# Substitutions in a minibinder against a HicB family protein

The target is a bacterial HicB family protein.

Target sequence: MNTADRYTYRVVWSDEDQEYVGTVAELPSLSWLAADSAEALVGIRRLAADVVKDMEAAGETPPLPLHDRHYSGKFQVRIPPEIHRRLALEAAEDHISLNRLIAARLA

Starting binder sequence: MSLSRELQKLLRSVEEPSDEVIERIKRLAVEAAKKGEDIHLVTFILGLFIEKAPEEYAEEIREILEEVEEIYAAQ

All structures and binding changes described here are computational predictions, and none has been confirmed by measurement.

## Step 1: K9W, F44Q, E51Q

The K9W/F44Q/E51Q variant is predicted to bind far worse than the starting design. Originally, K9 in binder helix 1 forms a salt bridge with target D17. In helix 3, F44 lies against target W32, R46, L47 and D50, while E51 only grazes target R46. The variant has no reliable placement. Losing both a charge pair and an aromatic contact could explain this, but the effects cannot be separated.

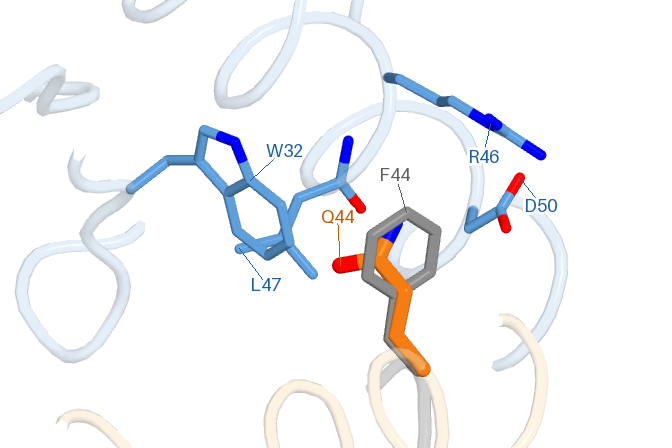
F44Q, overlaid on the earlier pose, with the old side chain gray, the new one orange and target W32, R46, L47 and D50 blue. Each close-up shows one of several predicted models, with close polar atoms joined by dashes; only those that persist from model to model count as bonds in the text.

## Step 2: Q8L, D38T

The Q8L/D38T change badly hurts predicted binding relative to the start. Binder Q8 rests against target W32 and L33 and hydrogen bonds to the L33 backbone, while D38, in a binder loop, hydrogen bonds to target S29. Leucine's side chain cannot replace the glutamine's bond, which may be part of why no dependable complex emerges.

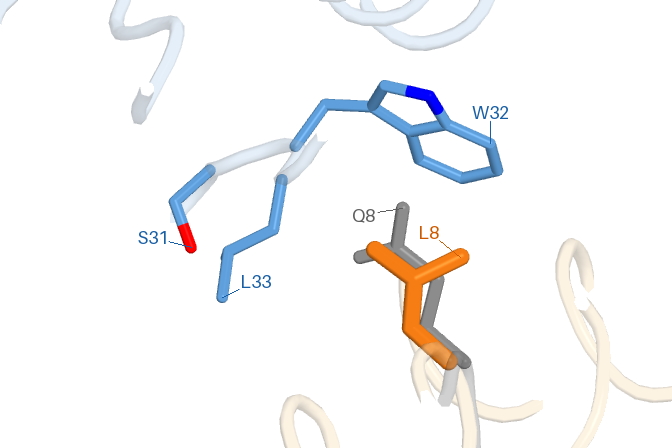
Q8L beside target S31, W32 and L33.

## Step 3: R5F, K9N, R12Y

The R5F/K9N/R12Y form is expected to grip the target far less tightly than the start. Binder R5 and K9 originally pair with target D17, and binder R12 with target E19. All three replacements are uncharged, and the binder's position becomes uncertain, suggesting that helix 1 needs positive charge opposite this acidic patch.

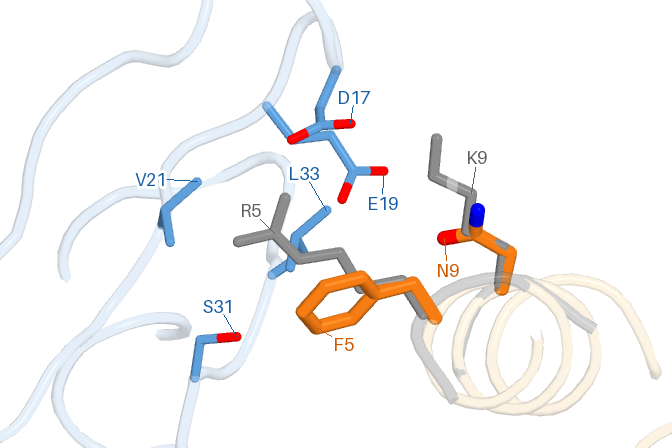
R5F and K9N with target D17, E19, V21, S31 and L33.

## Step 4: R5T, Q8L, D38T

The computed effect of R5T/Q8L/D38T on binding is strongly negative compared with the start. This repeats step 2 and also removes the arginine that reaches target D17, S31 and L33. Again no clear binding mode appears. Since the other two substitutions already fare so poorly together, little can be learned about R5T.

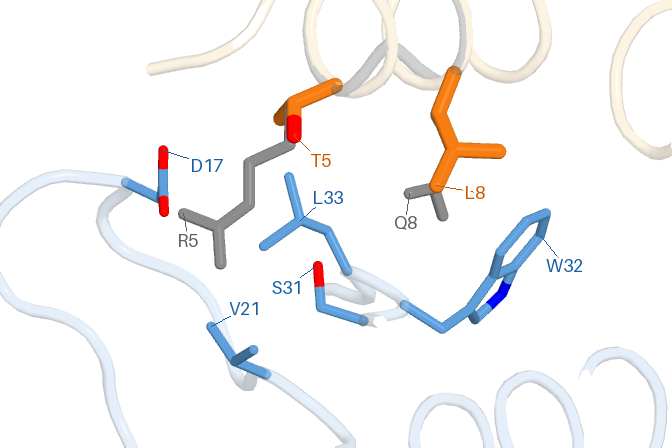
Q8L and R5T, overlaid on the earlier pose, near target D17, V21, S31, W32 and L33.

## Step 5: Q8F, R12L

Q8F/R12L reads as a large loss for predicted binding, so the start remains the best design so far. These hydrophobic side chains can reproduce neither Q8's hydrogen bond to the backbone of target L33 nor R12's salt bridge with target E19. The variant cannot be placed with confidence, perhaps because such polar contacts align helix 1 on the target's strands.

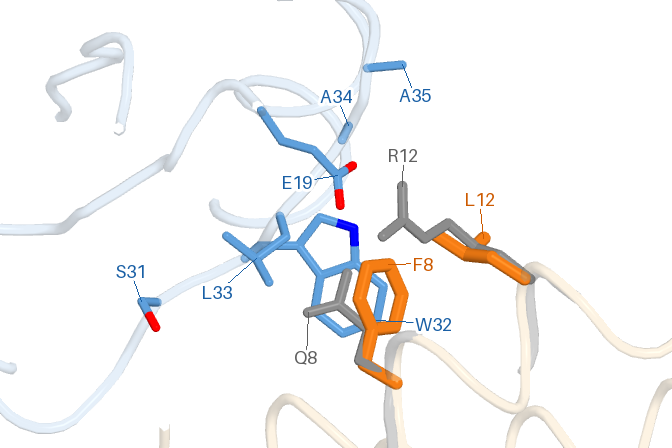
Q8F and R12L, overlaid on the earlier pose, with target E19, S31, W32, L33, A34 and A35.

## Step 6: F44Y

The F44Y variant is predicted to bind better than the start and becomes the best design so far. Tyrosine keeps the ring against target W32, L47 and D50 but no longer touches R46, while binder R5 gains contact with target V21. A ring with a polar tip may suit this partly hydrophobic, partly charged surface, although no new hydrogen bond appears.

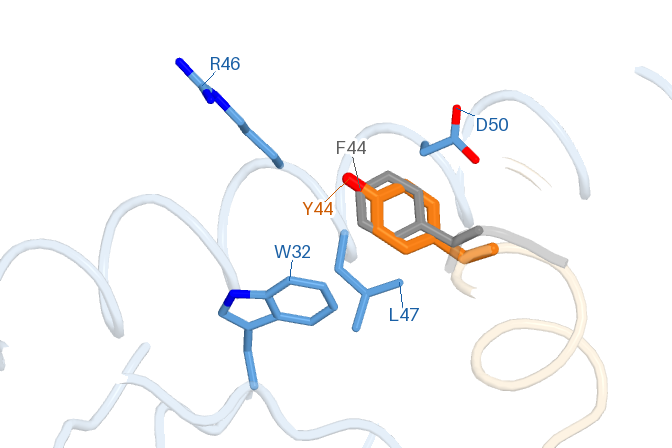
F44Y among target W32, R46, L47 and D50.

## Step 7: D38F, H40I, Y44G

The D38F/H40I/Y44G change severely hurts modelled binding compared with the F44Y design. Phenylalanine cannot keep the side-chain hydrogen bond to target S29, and isoleucine replaces the helix 3 histidine lying against target V51. Glycine removes the ring at 44 and may also loosen the helix. Any of these could account for the lack of a settled pose.

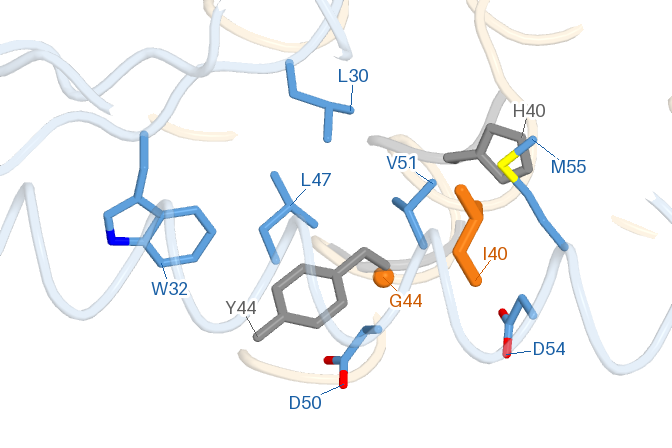
H40I and Y44G with target L30, W32, L47, D50, V51, D54 and M55.

## Step 8: R5K, L48W

The R5K/L48W form is expected to grip less tightly than the F44Y design. Lysine preserves the salt bridge with target D17 and the contact with L33, but loses V21. In binder helix 3, L48 sits against target W32, whereas tryptophan only brushes target R46. The larger ring may fit poorly beside W32, though either substitution could be responsible.

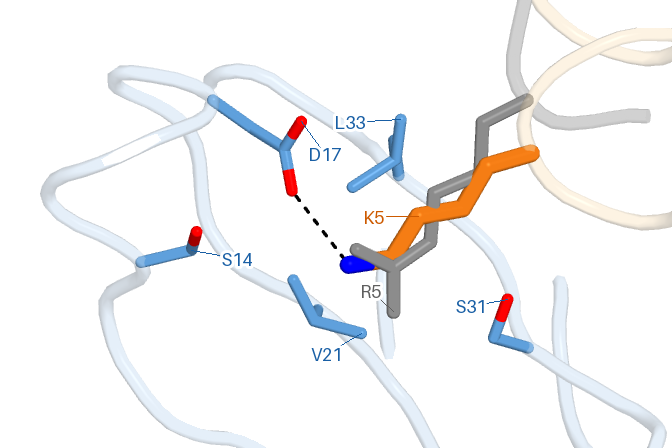
R5K near target S14, D17, V21, S31 and L33.

## Step 9: D38L, H40V

The predicted effect of D38L/H40V on binding is strongly negative against the F44Y design. The binder residues that meet target S29 and V51 both lose their side-chain hydrogen bonding ability, and no trustworthy pose results. This end of the interface may need polar groups, and valine is also a weak helix former.

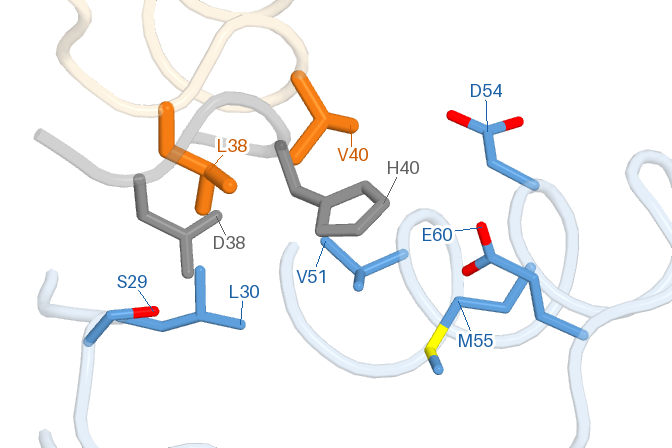
H40V and D38L with target S29, L30, V51, D54, M55 and E60.

## Step 10: R5L, R12N, H40F

R5L/R12N/H40F amounts to a large loss in computed binding relative to the F44Y design. The arginine salt bridges to target D17 and E19 are no longer possible, and the ring facing target V51 becomes nonpolar. The binding mode is unresolved. As in step 3, lost charge on helix 1 is a plausible cause, but H40F may contribute.

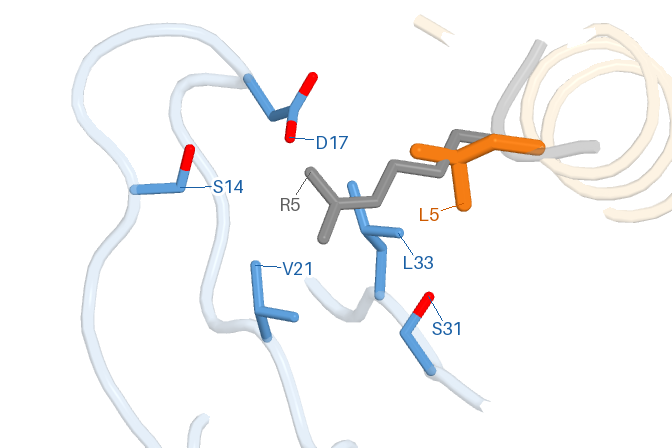
R5L beside target S14, D17, V21, S31 and L33.

## Step 11: V30I, D38S, L41N

The V30I/D38S/L41N variant is predicted to bind about as well as the F44Y design and is not carried forward. Binder position 30, in helix 2, has no steady target contact before or after. Serine at 38 keeps the hydrogen bond to target S29. In helix 3, position 41 trades contact with target L47 for contact with L30 and a hydrogen bond to the S31 backbone. Binder H40 also reaches target L30, so gains and losses may cancel.

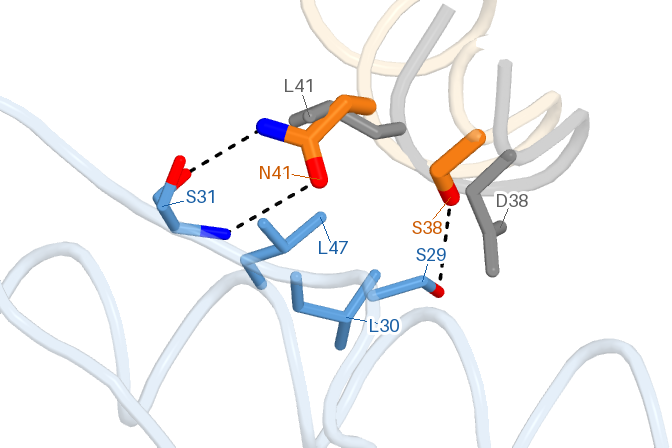
L41N and D38S with target S29, L30, S31 and L47.

## Step 12: D38N

The D38N change hurts predicted binding, leaving F44Y as the best design so far. Asparagine keeps the hydrogen bond to target S29 and adds contact with L30, while binder H40 newly touches target D54 and M55. These contacts do not explain the decline.

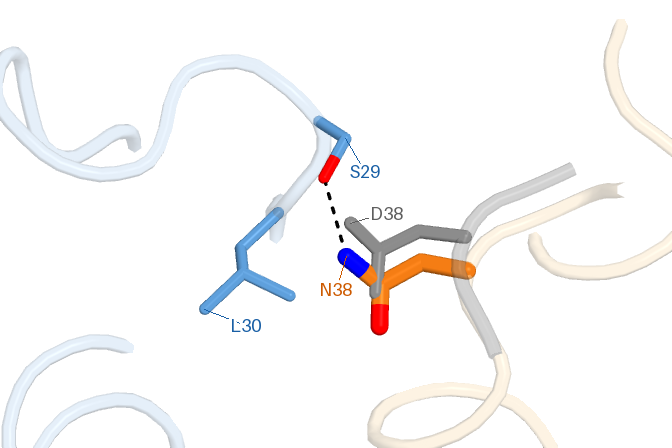
D38N next to target S29 and L30.

## Step 13: Q8M, H40M, Y44L

The Q8M/H40M/Y44L form is modelled as gripping far less tightly than the F44Y design. Methionines replace the glutamine bonded to the backbone of target L33 and the histidine beside target V51, while leucine offers target W32 a smaller, nonaromatic partner. No convincing complex is found, which suggests that hydrophobic bulk cannot stand in for all three residues.

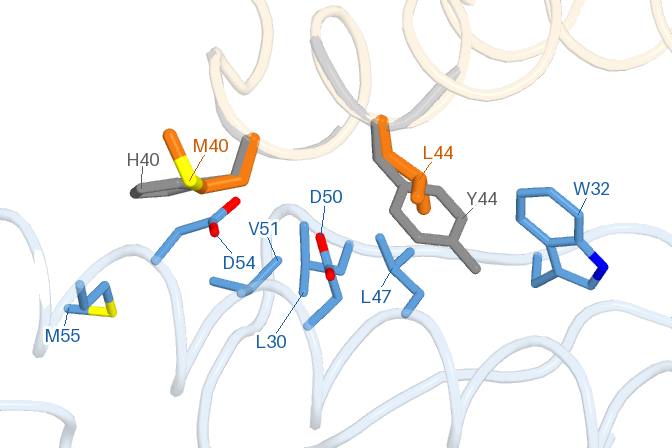
Y44L and H40M, overlaid on the earlier pose, with target L30, W32, L47, D50, V51, D54 and M55.

## Step 14: K9E, Y44L

The expected effect of K9E/Y44L on binding is strongly negative relative to the F44Y design. Glutamate puts a negative charge where lysine pairs with target D17, probably turning attraction into repulsion. Leucine again removes the ring covering target W32, L47 and D50. The pose is unreliable, and neither substitution is isolated.

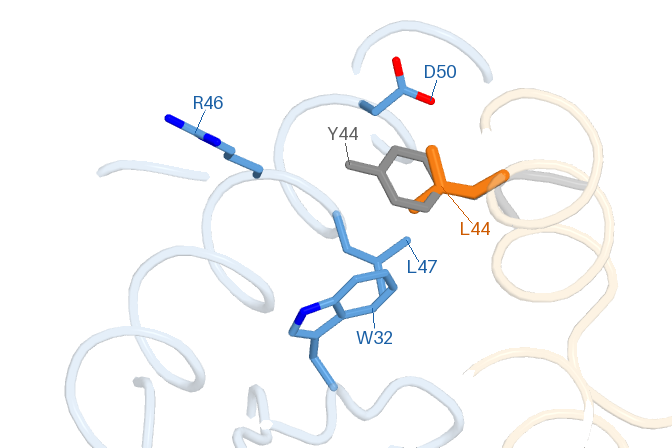
Y44L, overlaid on the earlier pose, near target W32, R46, L47 and D50.

## Step 15: S4T, L41Y, T43K

S4T/L41Y/T43K comes out as a gain for predicted binding, and all three join F44Y in the best design so far. Binder Y41 keeps leucine's contact with target L47, adds L30, and hydrogen bonds to both the backbone and side chain of S31. Binder position 43, previously without a steady partner, now forms a salt bridge from helix 3 to target D54. Nearby, binder H40 gains a hydrogen bond to D54 and rests against it and target M55.

These additions plausibly outweigh the loss of binder M1's backbone hydrogen bond to target E16 and of D38's packing against target S29. Position 4 makes no steady contact either way, but no single substitution can be credited.

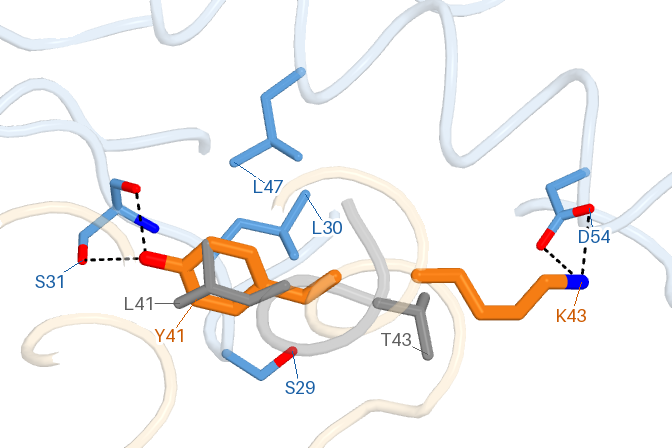
L41Y and T43K with target S29, L30, S31, L47 and D54.

## Step 16: D38R

The D38R variant is predicted to bind far worse than the step 15 design. Arginine still hydrogen bonds to target S29, but binder H40 loses its bonds to target D54 and E60, and binder K43 loses its salt bridge with D54. A long, positive side chain in this loop may disturb the neighbouring polar network on helix 3.

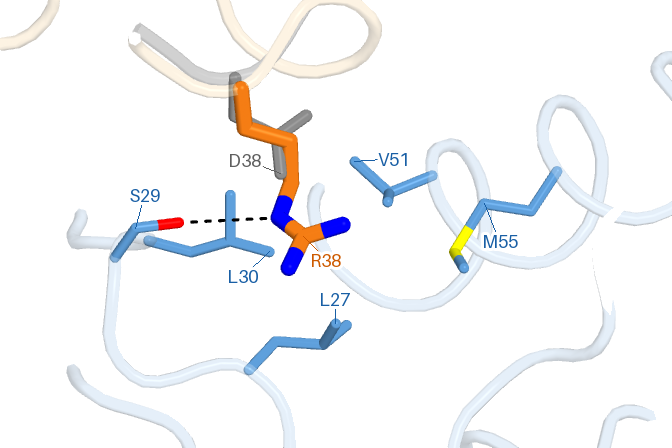
D38R among target L27, S29, L30, V51 and M55.

## Step 17: R5K, D38N

The R5K/D38N form is expected to grip more tightly than the step 15 design, and both substitutions are kept. Lysine retains the salt bridge with target D17 and the contact with L33 but gives up the hydrogen bond to S31. Asparagine loses the bond to target S29 and only skims S29 and L30. The contacts do not account for the improvement. Both substitutions appear in poorer variants at steps 8 and 12, so their effects seem to depend on the surrounding sequence.

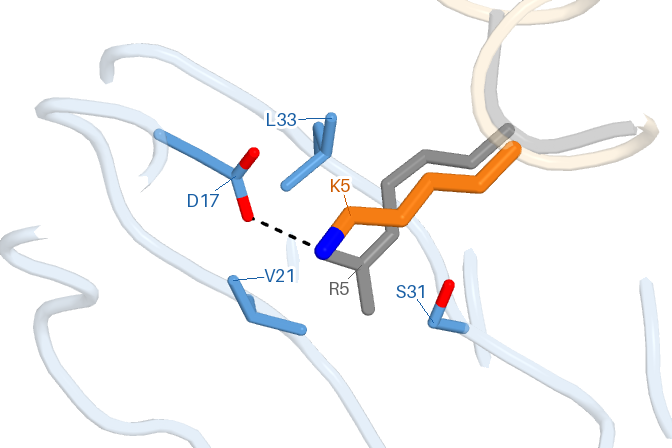
R5K with target D17, V21, S31 and L33.

## The resulting design

The best design overall comes from step 17. It carries S4T, R5K, D38N, L41Y, T43K and F44Y and is predicted to bind far better than the start, with a confidently modelled interface.

Final sequence: MSLTKELQKLLRSVEEPSDEVIERIKRLAVEAAKKGENIHYVKYILGLFIEKAPEEYAEEIREILEEVEEIYAAQ

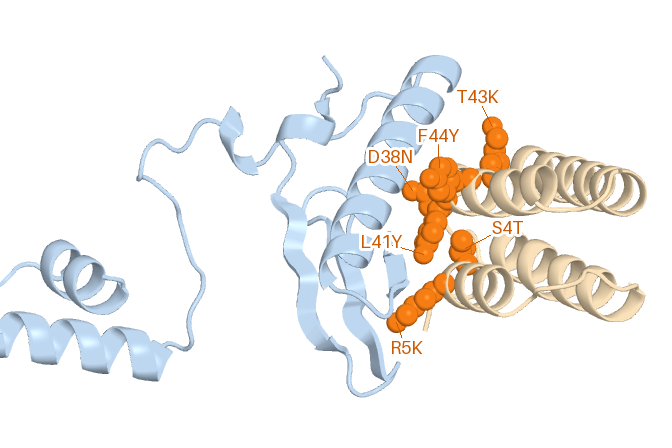
The whole final complex, with the target pale blue, the binder pale orange and side chains that differ from the start as orange spheres.

## What this target wants from a binder

On binder helix 1, the predictions favor positive side chains at 5, 9 and 12, facing target D17 and E19, and a glutamine at 8 that bonds to the backbone of target L33.

On helix 3, they favor tyrosine at 44 against target W32, L47 and D50, the only gain isolated to one substitution, with binder I45 also touching W32. Tyrosine at 41 combines packing against target L30 and L47 with hydrogen bonding to S31. Histidine at 40 bonds to target D54 and E60, and lysine at 43 pairs with D54. Loop position 38 accommodates small polar residues, with the preference between aspartate and asparagine depending on context.

The predictions argue directly against arginine at 38. On the evidence of combined substitutions only, they also disfavor removing or reversing the positive charges on helix 1, placing hydrophobic residues at 8, 38 or 40, losing the ring at 44, and possibly introducing tryptophan at 48.